The target is an ABC transporter substrate-binding protein from Enterococcus.

Target sequence: MLLEQSDKKLNRGVFLKRTWGKNLTILMLGIIITGCGEKSQETAKETKAYTFAVSTTVQSLDPKLAIDPTSQLVLNNVMEGLYKLNAKGEIVPGGANGLPEISKDGLKYVIRLRKDAMWSNGTPVVADDYVYSWKRTLSNQDSPNIGFFESIKNGKEIISGTMKPDKLGVYAKDKNTLVINLSTPIPYFTSMLINTAFFPQKQEVVEKEGDRYGTNSDSVIYNGPYIGVHGT

Starting nanobody, numbered sequentially along its chain: QVQLQESGGGLVQPGGSLRLSCAASGSLSDFTWFGWYRQAPGKQRELVAAIIGKPSPNYADSVKGRFTISRDNAKNTVYLQMNSLKPEDTAVYYCTAYDALTNREYWGQGTQVTVSS

A model of the two together, with the target as the first chain:
Amino acid sequence: MLLEQSDKKLNRGVFLKRTWGKNLTILMLGIIITGCGEKSQETAKETKAYTFAVSTTVQSLDPKLAIDPTSQLVLNNVMEGLYKLNAKGEIVPGGANGLPEISKDGLKYVIRLRKDAMWSNGTPVVADDYVYSWKRTLSNQDSPNIGFFESIKNGKEIISGTMKPDKLGVYAKDKNTLVINLSTPIPYFTSMLINTAFFPQKQEVVEKEGDRYGTNSDSVIYNGPYIGVHGT
Amino acid sequence: QVQLQESGGGLVQPGGSLRLSCAASGSLSDFTWFGWYRQAPGKQRELVAAIIGKPSPNYADSVKGRFTISRDNAKNTVYLQMNSLKPEDTAVYYCTAYDALTNREYWGQGTQVTVSS
Repeated sequence: MLLEQSDKKLNRGVFLKRTWGKNLTILMLGIIITGCGEKSQETAKETKAYTFAVSTTVQSLDPKLAIDPTSQLVLNNVMEGLYKLNAKGEIVPGGANGLPEISKDGLKYVIRLRKDAMWSNGTPVVADDYVYSWKRTLSNQDSPNIGFFESIKNGKEIISGTMKPDKLGVYAKDKNTLVINLSTPIPYFTSMLINTAFFPQKQEVVEKEGDRYGTNSDSVIYNGPYIGVHGT
Repeated sequence: QVQLQESGGGLVQPGGSLRLSCAASGSLSDFTWFGWYRQAPGKQRELVAAIIGKPSPNYADSVKGRFTISRDNAKNTVYLQMNSLKPEDTAVYYCTAYDALTNREYWGQGTQVTVSS
């Protein structure tokens, strides 16, 4: 779900559509997942749209740039990182397939990805989408989000400009396995991964859109439960 | 600005109990991890307990079964209940918070716990 907005459009709300997938998601009014006639309606290729007001302008849907609460709220609905908070305040997997495997010294994280995660264009979300995203953020010294990566191996050196971003301690072991090496043990690192700064990005879309990426609903690709539609 | 203020430290005999409190002033998001660290003289600071929703709270092996971390969201306060205290628990105890929404880490000033007969 992407928004193109201006100050004049801020008070008109944000329009969300549920991303269409094979997921059985209960968004029908007054219907709980009970197994009655609503499952047959799920097979209808209808989308649900939600409108909500936001208090400020959405500044960016680019995970490299988004820091304001409004942009992060929208990103959390239209994209998905490795982990998220559920309604009870619990850390649960998003794009990951379970909790991280953590080495005894707390320095190595191995995260398996869900094999069924898809971008809105039907391509799979893979480990390289995370690797690309994080290294891309560090390639821009003006990014407000570079500080999130400081504790990842070589992160401080990259931020200081003494090392190239391709040396960041993250790699795809295979298309569904992400490996992260930390420079120091961080007991809250799994909690850090909830932030929108760690969301995956599809390299081909980022490069195709260039400076437009993240500026409107048509300039990003979605991997979350909703997609953006242009609001009036 | 967020500030963390510990209280509840003091002198206690071995086998006794203390309850530490950490009151947070200012705004912390729902994405906040809380931890208690301790540092004994001449030792490195160590994490003893941490909490953020589920999964269950994490504890250092040296305190499991004796210490309990808990959170009162209405009072914006985190607690460390310390039971069956040992002289080895003598340290300055620090409350810390990490807010994943803002990437900011906060530390209290510490409270002394002394376990001595």

Nothing here is measured in a lab: every structure and every effect is a computed prediction.

What happens when the starting binder takes I52→L in CDR2 and Y98→K in CDR3?

Prediction: Binding is greatly reduced. Originally, binder I52 rests against target I91, and Y98 against target Y188 and M192. The variant cannot be placed reliably, perhaps because a charged lysine is a poor substitute for a ring on that largely nonpolar patch. The starting design remains the current lead.

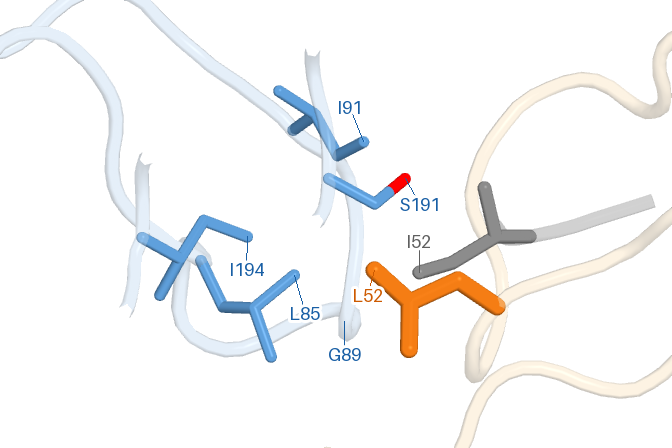
I52→L near target L85, I91 and S191, with the old side chain gray, the new one orange and target residues blue. Throughout, dashed lines are the polar contacts of just the one model drawn; the description keeps to bonds found in a majority of the models.

How does the binder fare with I52→T and K54→E, both in CDR2?

Prediction: Binding is improved, and this variant becomes the current lead. Position 52 gives up target I91, while position 54, which only grazed target E90 and I91, now lies against target L99. Binder T32 replaces F31 against target L85, Y98 gains target S191, and A100 gains target I194. The benefit may come from this broader resettling, though neither change is tested alone.

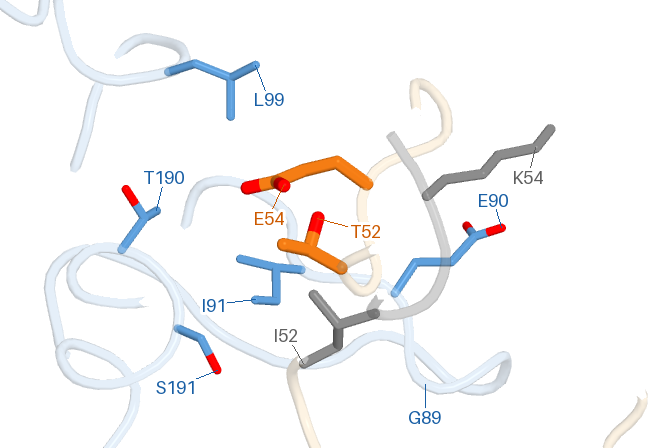
K54→E and I52→T, shown with target E90, I91, L99 and S191.

What do Y98→R and A100→S do in CDR3?

Prediction: The pair is strongly deleterious. In the current lead, Y98 covers target Y188, S191 and M192, while A100 touches target I194 and hydrogen-bonds through its backbone to target N195. No dependable binding arrangement emerges with the replacements, which may be too polar for these surfaces.

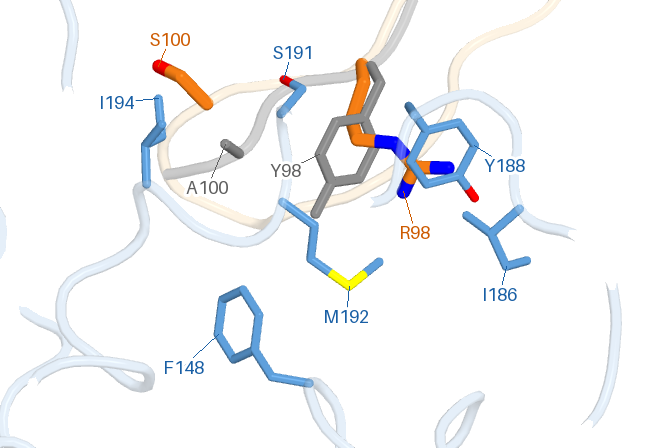
Y98→R and A100→S, overlaid on the earlier pose, with target Y188, S191, M192 and I194.

What follows from G53→R in CDR2 with N103→D in CDR3?

Prediction: Binding is reduced. The binder docks differently, and position 103 trades target F148 for Y132. Binder G53 had brushed target G89, E90 and I91, whereas arginine finds no lasting partner. With the whole pose altered, the contacts cannot single out a cause.

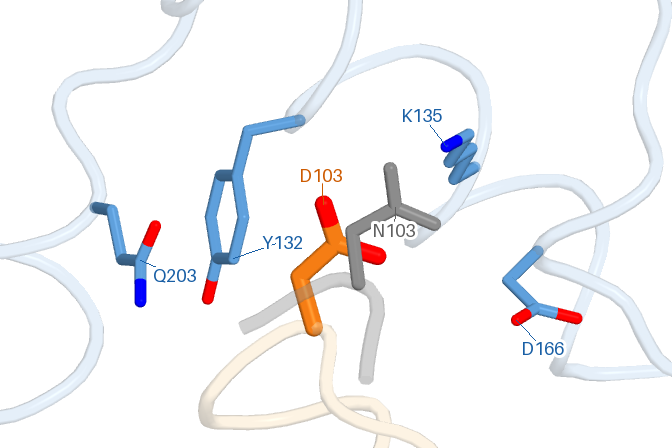
N103→D, with the earlier binder overlaid on the variant's pose, near target Y132, K135, D166 and Q203.

How do the CDR3 changes Y98→W and N103→R compare with the current lead?

Prediction: Binding is sharply reduced. Binder Y98 had occupied the patch around target Y188, and N103 had leaned on target F148, but the variant has no convincing fit. Both replacements are bulkier, so crowding is plausible.

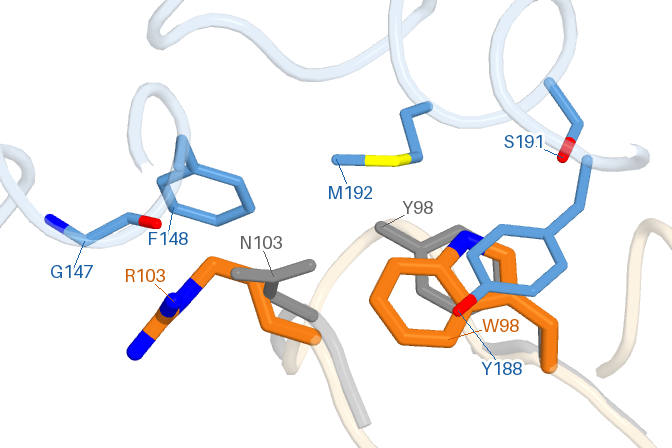
Y98→W and N103→R beside target F148, Y188, S191 and M192.

What is the effect of E54→R in CDR2 together with Y98→F?

Prediction: The combination is strongly deleterious. Binder E54 had met target L99, and Y98 target Y188, S191 and M192; now the binder's placement is uncertain. Phenylalanine lacks only tyrosine's hydroxyl, so that group may matter, but the charge reversal at 54 could also be responsible.

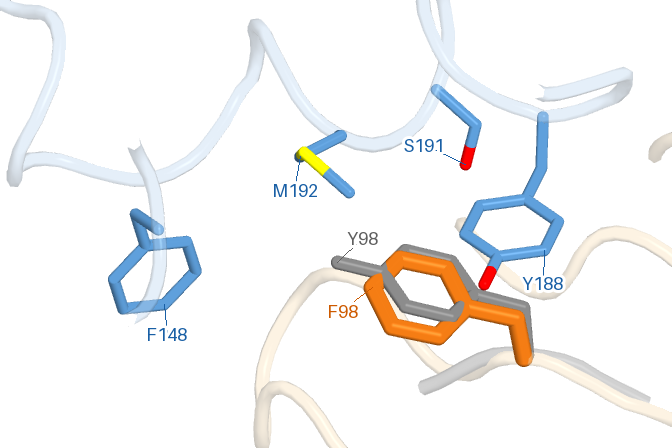
Y98→F, superimposed on the earlier pose, with target F148, Y188, S191 and M192.

What comes of pairing G53→N with A100→R in the binder?

Prediction: Binding is reduced. N53 goes beyond glycine's light touch, contacting target G89 and E90 and hydrogen-bonding to the G89 backbone. R100 keeps alanine's contacts with target I194 and N195 and adds L85. However, binder E54 leaves target L99, and L101 loses both target Q72 and its backbone bond to target N195. The larger side chains may win local contacts at their neighbours' expense.

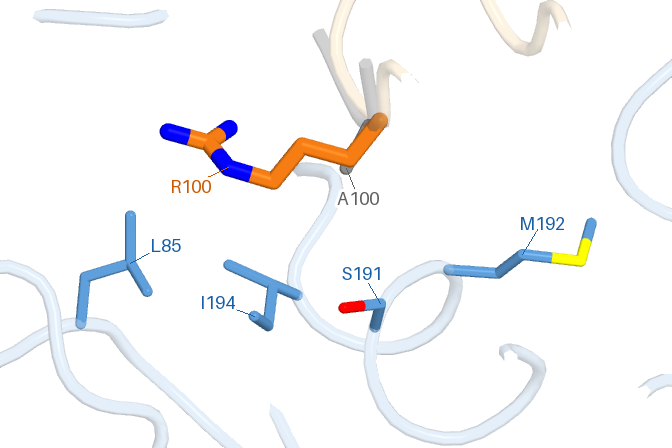
A100→R among target L85, S191, M192 and I194.

How does the binder respond to W33→D in CDR1 and G53→A in CDR2?

Prediction: Binding is greatly reduced. Binder W33 had lain against target P187 and Y188, and the variant yields no trustworthy complex. Proline and tyrosine rings suit a broad aromatic partner, so the small, charged aspartate is the likelier cause, although an added methyl near target G89 to I91 may contribute.

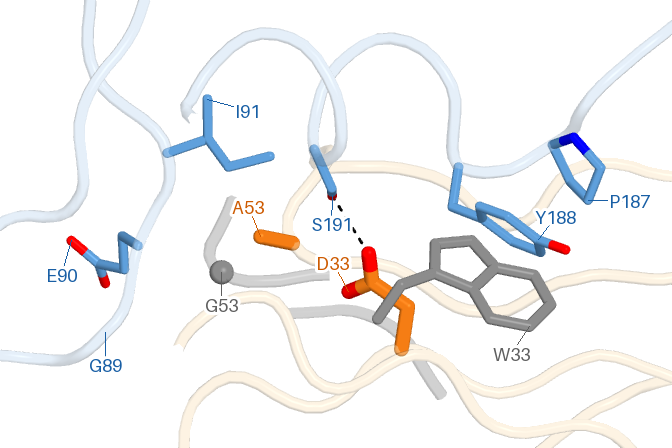
W33→D and G53→A with target G89, E90, I91, P187 and Y188.

What about T32→R in CDR1 alongside L101→V in CDR3?

Prediction: These changes are deleterious. Binder T32 had touched target L85 and I194 and hydrogen-bonded to target S191 through both backbone and side chain. Arginine keeps only L85 and bonds to the target's G89 backbone instead. The shorter V101 merely skims target Q72, F148 and N195, without leucine's backbone bond to N195. Binder Y98 also loses target S191, and a new backbone bond between binder G53 and target I91 apparently fails to compensate.

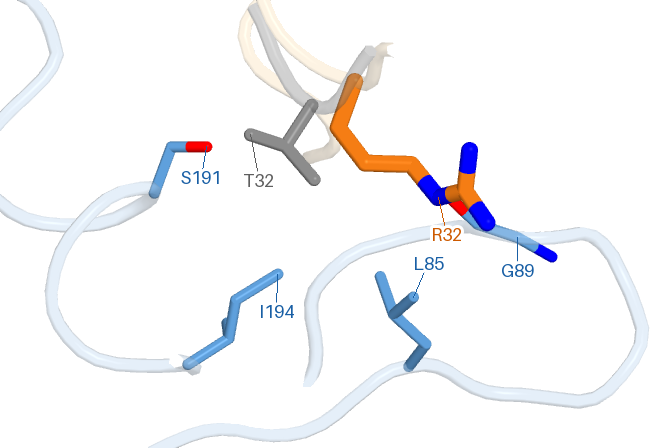
T32→R near target L85, G89, S191 and I194.

What results when the binder combines G53→E with Y98→F?

Prediction: Binding is sharply reduced. No reliable pose replaces the one with Y98 on target Y188, S191 and M192. A second setback with phenylalanine strengthens the case for the hydroxyl, yet glutamate at 53 could also be repelled by nearby target E90.

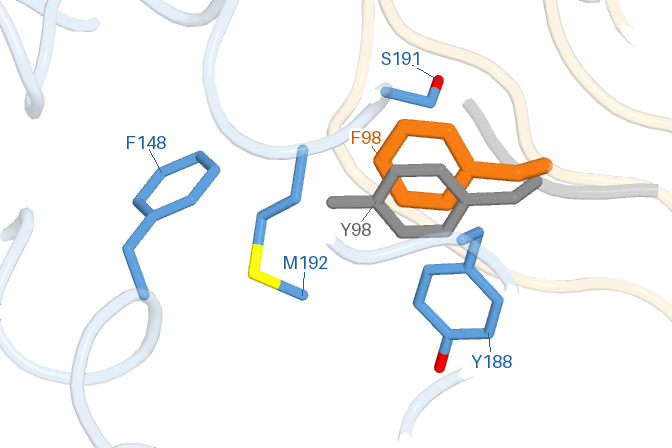
Y98→F, placed on the earlier pose, beside target F148, Y188, S191 and M192.

How does a variant with Y98→W and L101→F in CDR3 fare?

Prediction: The pair is strongly deleterious. Binder L101 had contacted target Q72 and N195, with Y98 on the target's Y188 patch. The new complex is too uncertain to show where either ring goes, but tryptophan may simply fit tyrosine's site poorly.

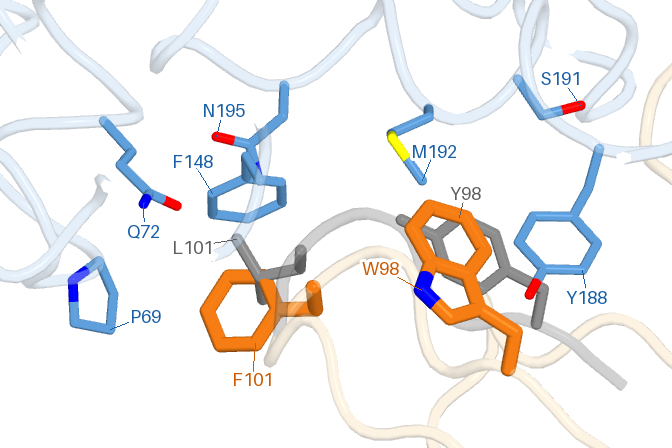
Y98→W and L101→F with target Q72, F148, Y188, M192 and N195.

What if the binder takes T52→I, its starting residue there, along with Y98→W?

Prediction: Binding is greatly reduced. Binder T52 had no consistent contact to lose, unlike Y98 on target Y188, S191 and M192, and the variant finds no settled position. Since the starting design accommodates isoleucine at 52, suspicion falls mainly on the tryptophan.

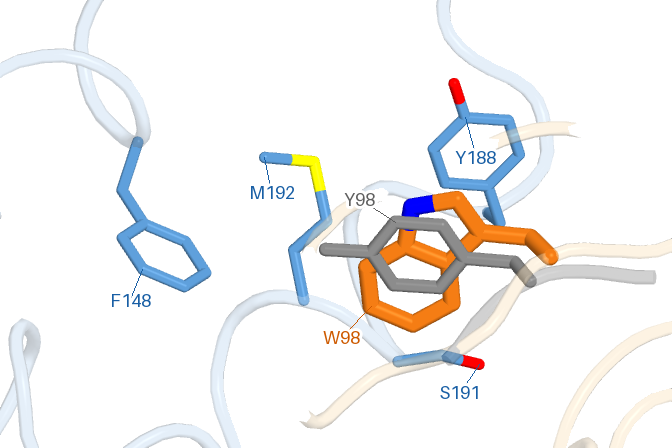
Y98→W beside target F148, Y188, S191 and M192.

What do T52→E and P55→S do in CDR2?

Prediction: Binding is greatly improved, making this variant the current lead. Where threonine had no steady partner, E52 lies against target I91 and hydrogen-bonds to both the backbone and side chain of target S191. Glutamate's length plausibly lets it pass along a nonpolar surface and still reach polar groups. Position 55, previously out of regular contact, just grazes target E90. Binder E54 moves from target L99 to G89, forming a backbone-to-backbone bond, while A100 loses target I194. Removing proline may free the loop, so the credit belongs to the pair.

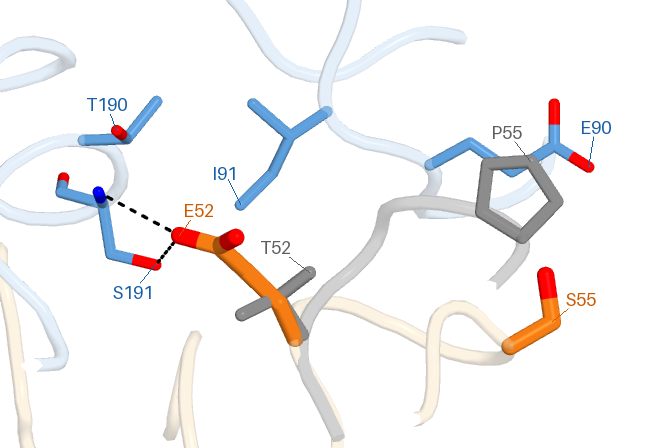
T52→E and P55→S with target E90, I91, T190 and S191.

What is the effect of F31→G in CDR1 and E54→A in CDR2?

Prediction: Binding is reduced. Binder F31 had no stable contact, and glycine only brushes target L85. A54 retains glutamate's packing and backbone bond with target G89. Binder T32 loses its backbone bond to target S191, though S55 and E105 gain hydrogen bonds to target I91 and Y188, respectively. These contacts do not clearly explain the decline.

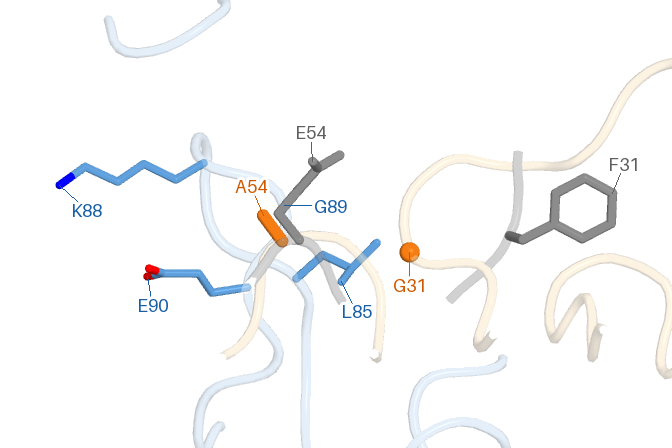
E54→A and F31→G near target L85, K88, G89 and E90.

How do L101→W and E105→L in CDR3 compare with the current lead?

Prediction: The pair is beneficial, and both changes are kept. W101 preserves the backbone bond to target N195 and adds packing against target L85 and I194, nonpolar side chains that suit a large ring. L105 sits against target Y188 as glutamate did, but without a charge. Binder T32 and A100 also regain target I194. Fuller hydrophobic packing probably explains the gain, though neither change is isolated.

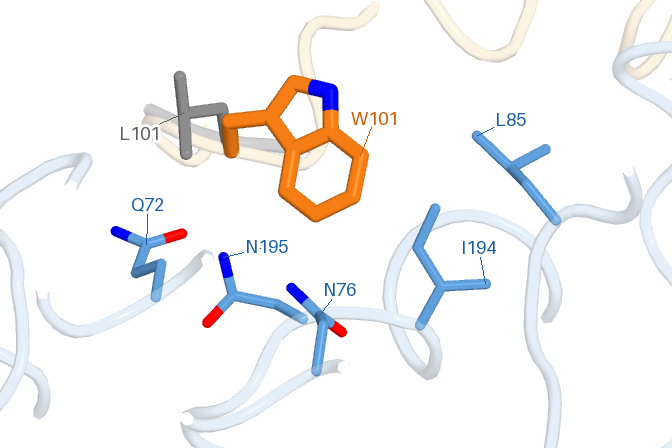
L101→W among target Q72, L85, I194 and N195.

The best design overall carries I52→E, K54→E, P55→S, L101→W and E105→L. Its predicted binding is greatly improved over the start, and its interface is modelled with confidence.

Final sequence: QVQLQESGGGLVQPGGSLRLSCAASGSLSDFTWFGWYRQAPGKQRELVAAIEGESSPNYADSVKGRFTISRDNAKNTVYLQMNSLKPEDTAVYYCTAYDAWTNRLYWGQGTQVTVSS

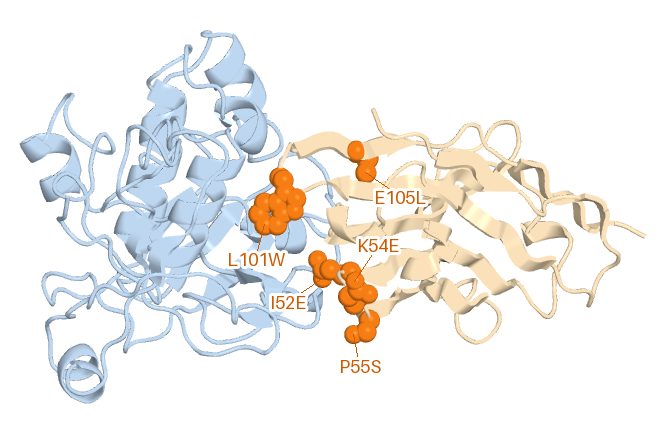
The whole final complex, with the target pale blue, the binder pale orange and side chains that differ from the start as orange spheres.

For this target, the predictions favor aromatic and nonpolar coverage of its P187 to I194 stretch. Binder Y98 covers target Y188, S191 and M192, W33 meets target P187 and Y188, and leucines at framework position 47 and CDR3 position 105 touch P187 and Y188, respectively. A large ring at binder 101 reaches target L85 and I194 beside a small A100, while N103 rests on target F148.

They also favor hydrogen bonds around that core: threonine at binder 32 and glutamate at 52 for target S191, the backbone of 54 for target G89, and the backbones of 100 and 101 for target N195.

The predictions argue most against replacing binder Y98, even with another aromatic, since every variant that does so fares far worse. They also disfavor aspartate at binder 33, replacing G53, arginine at 32 or 100, a charge at 103, and trimming F31 and E54 together. All these changes come in pairs, so each warning about a single position is an inference.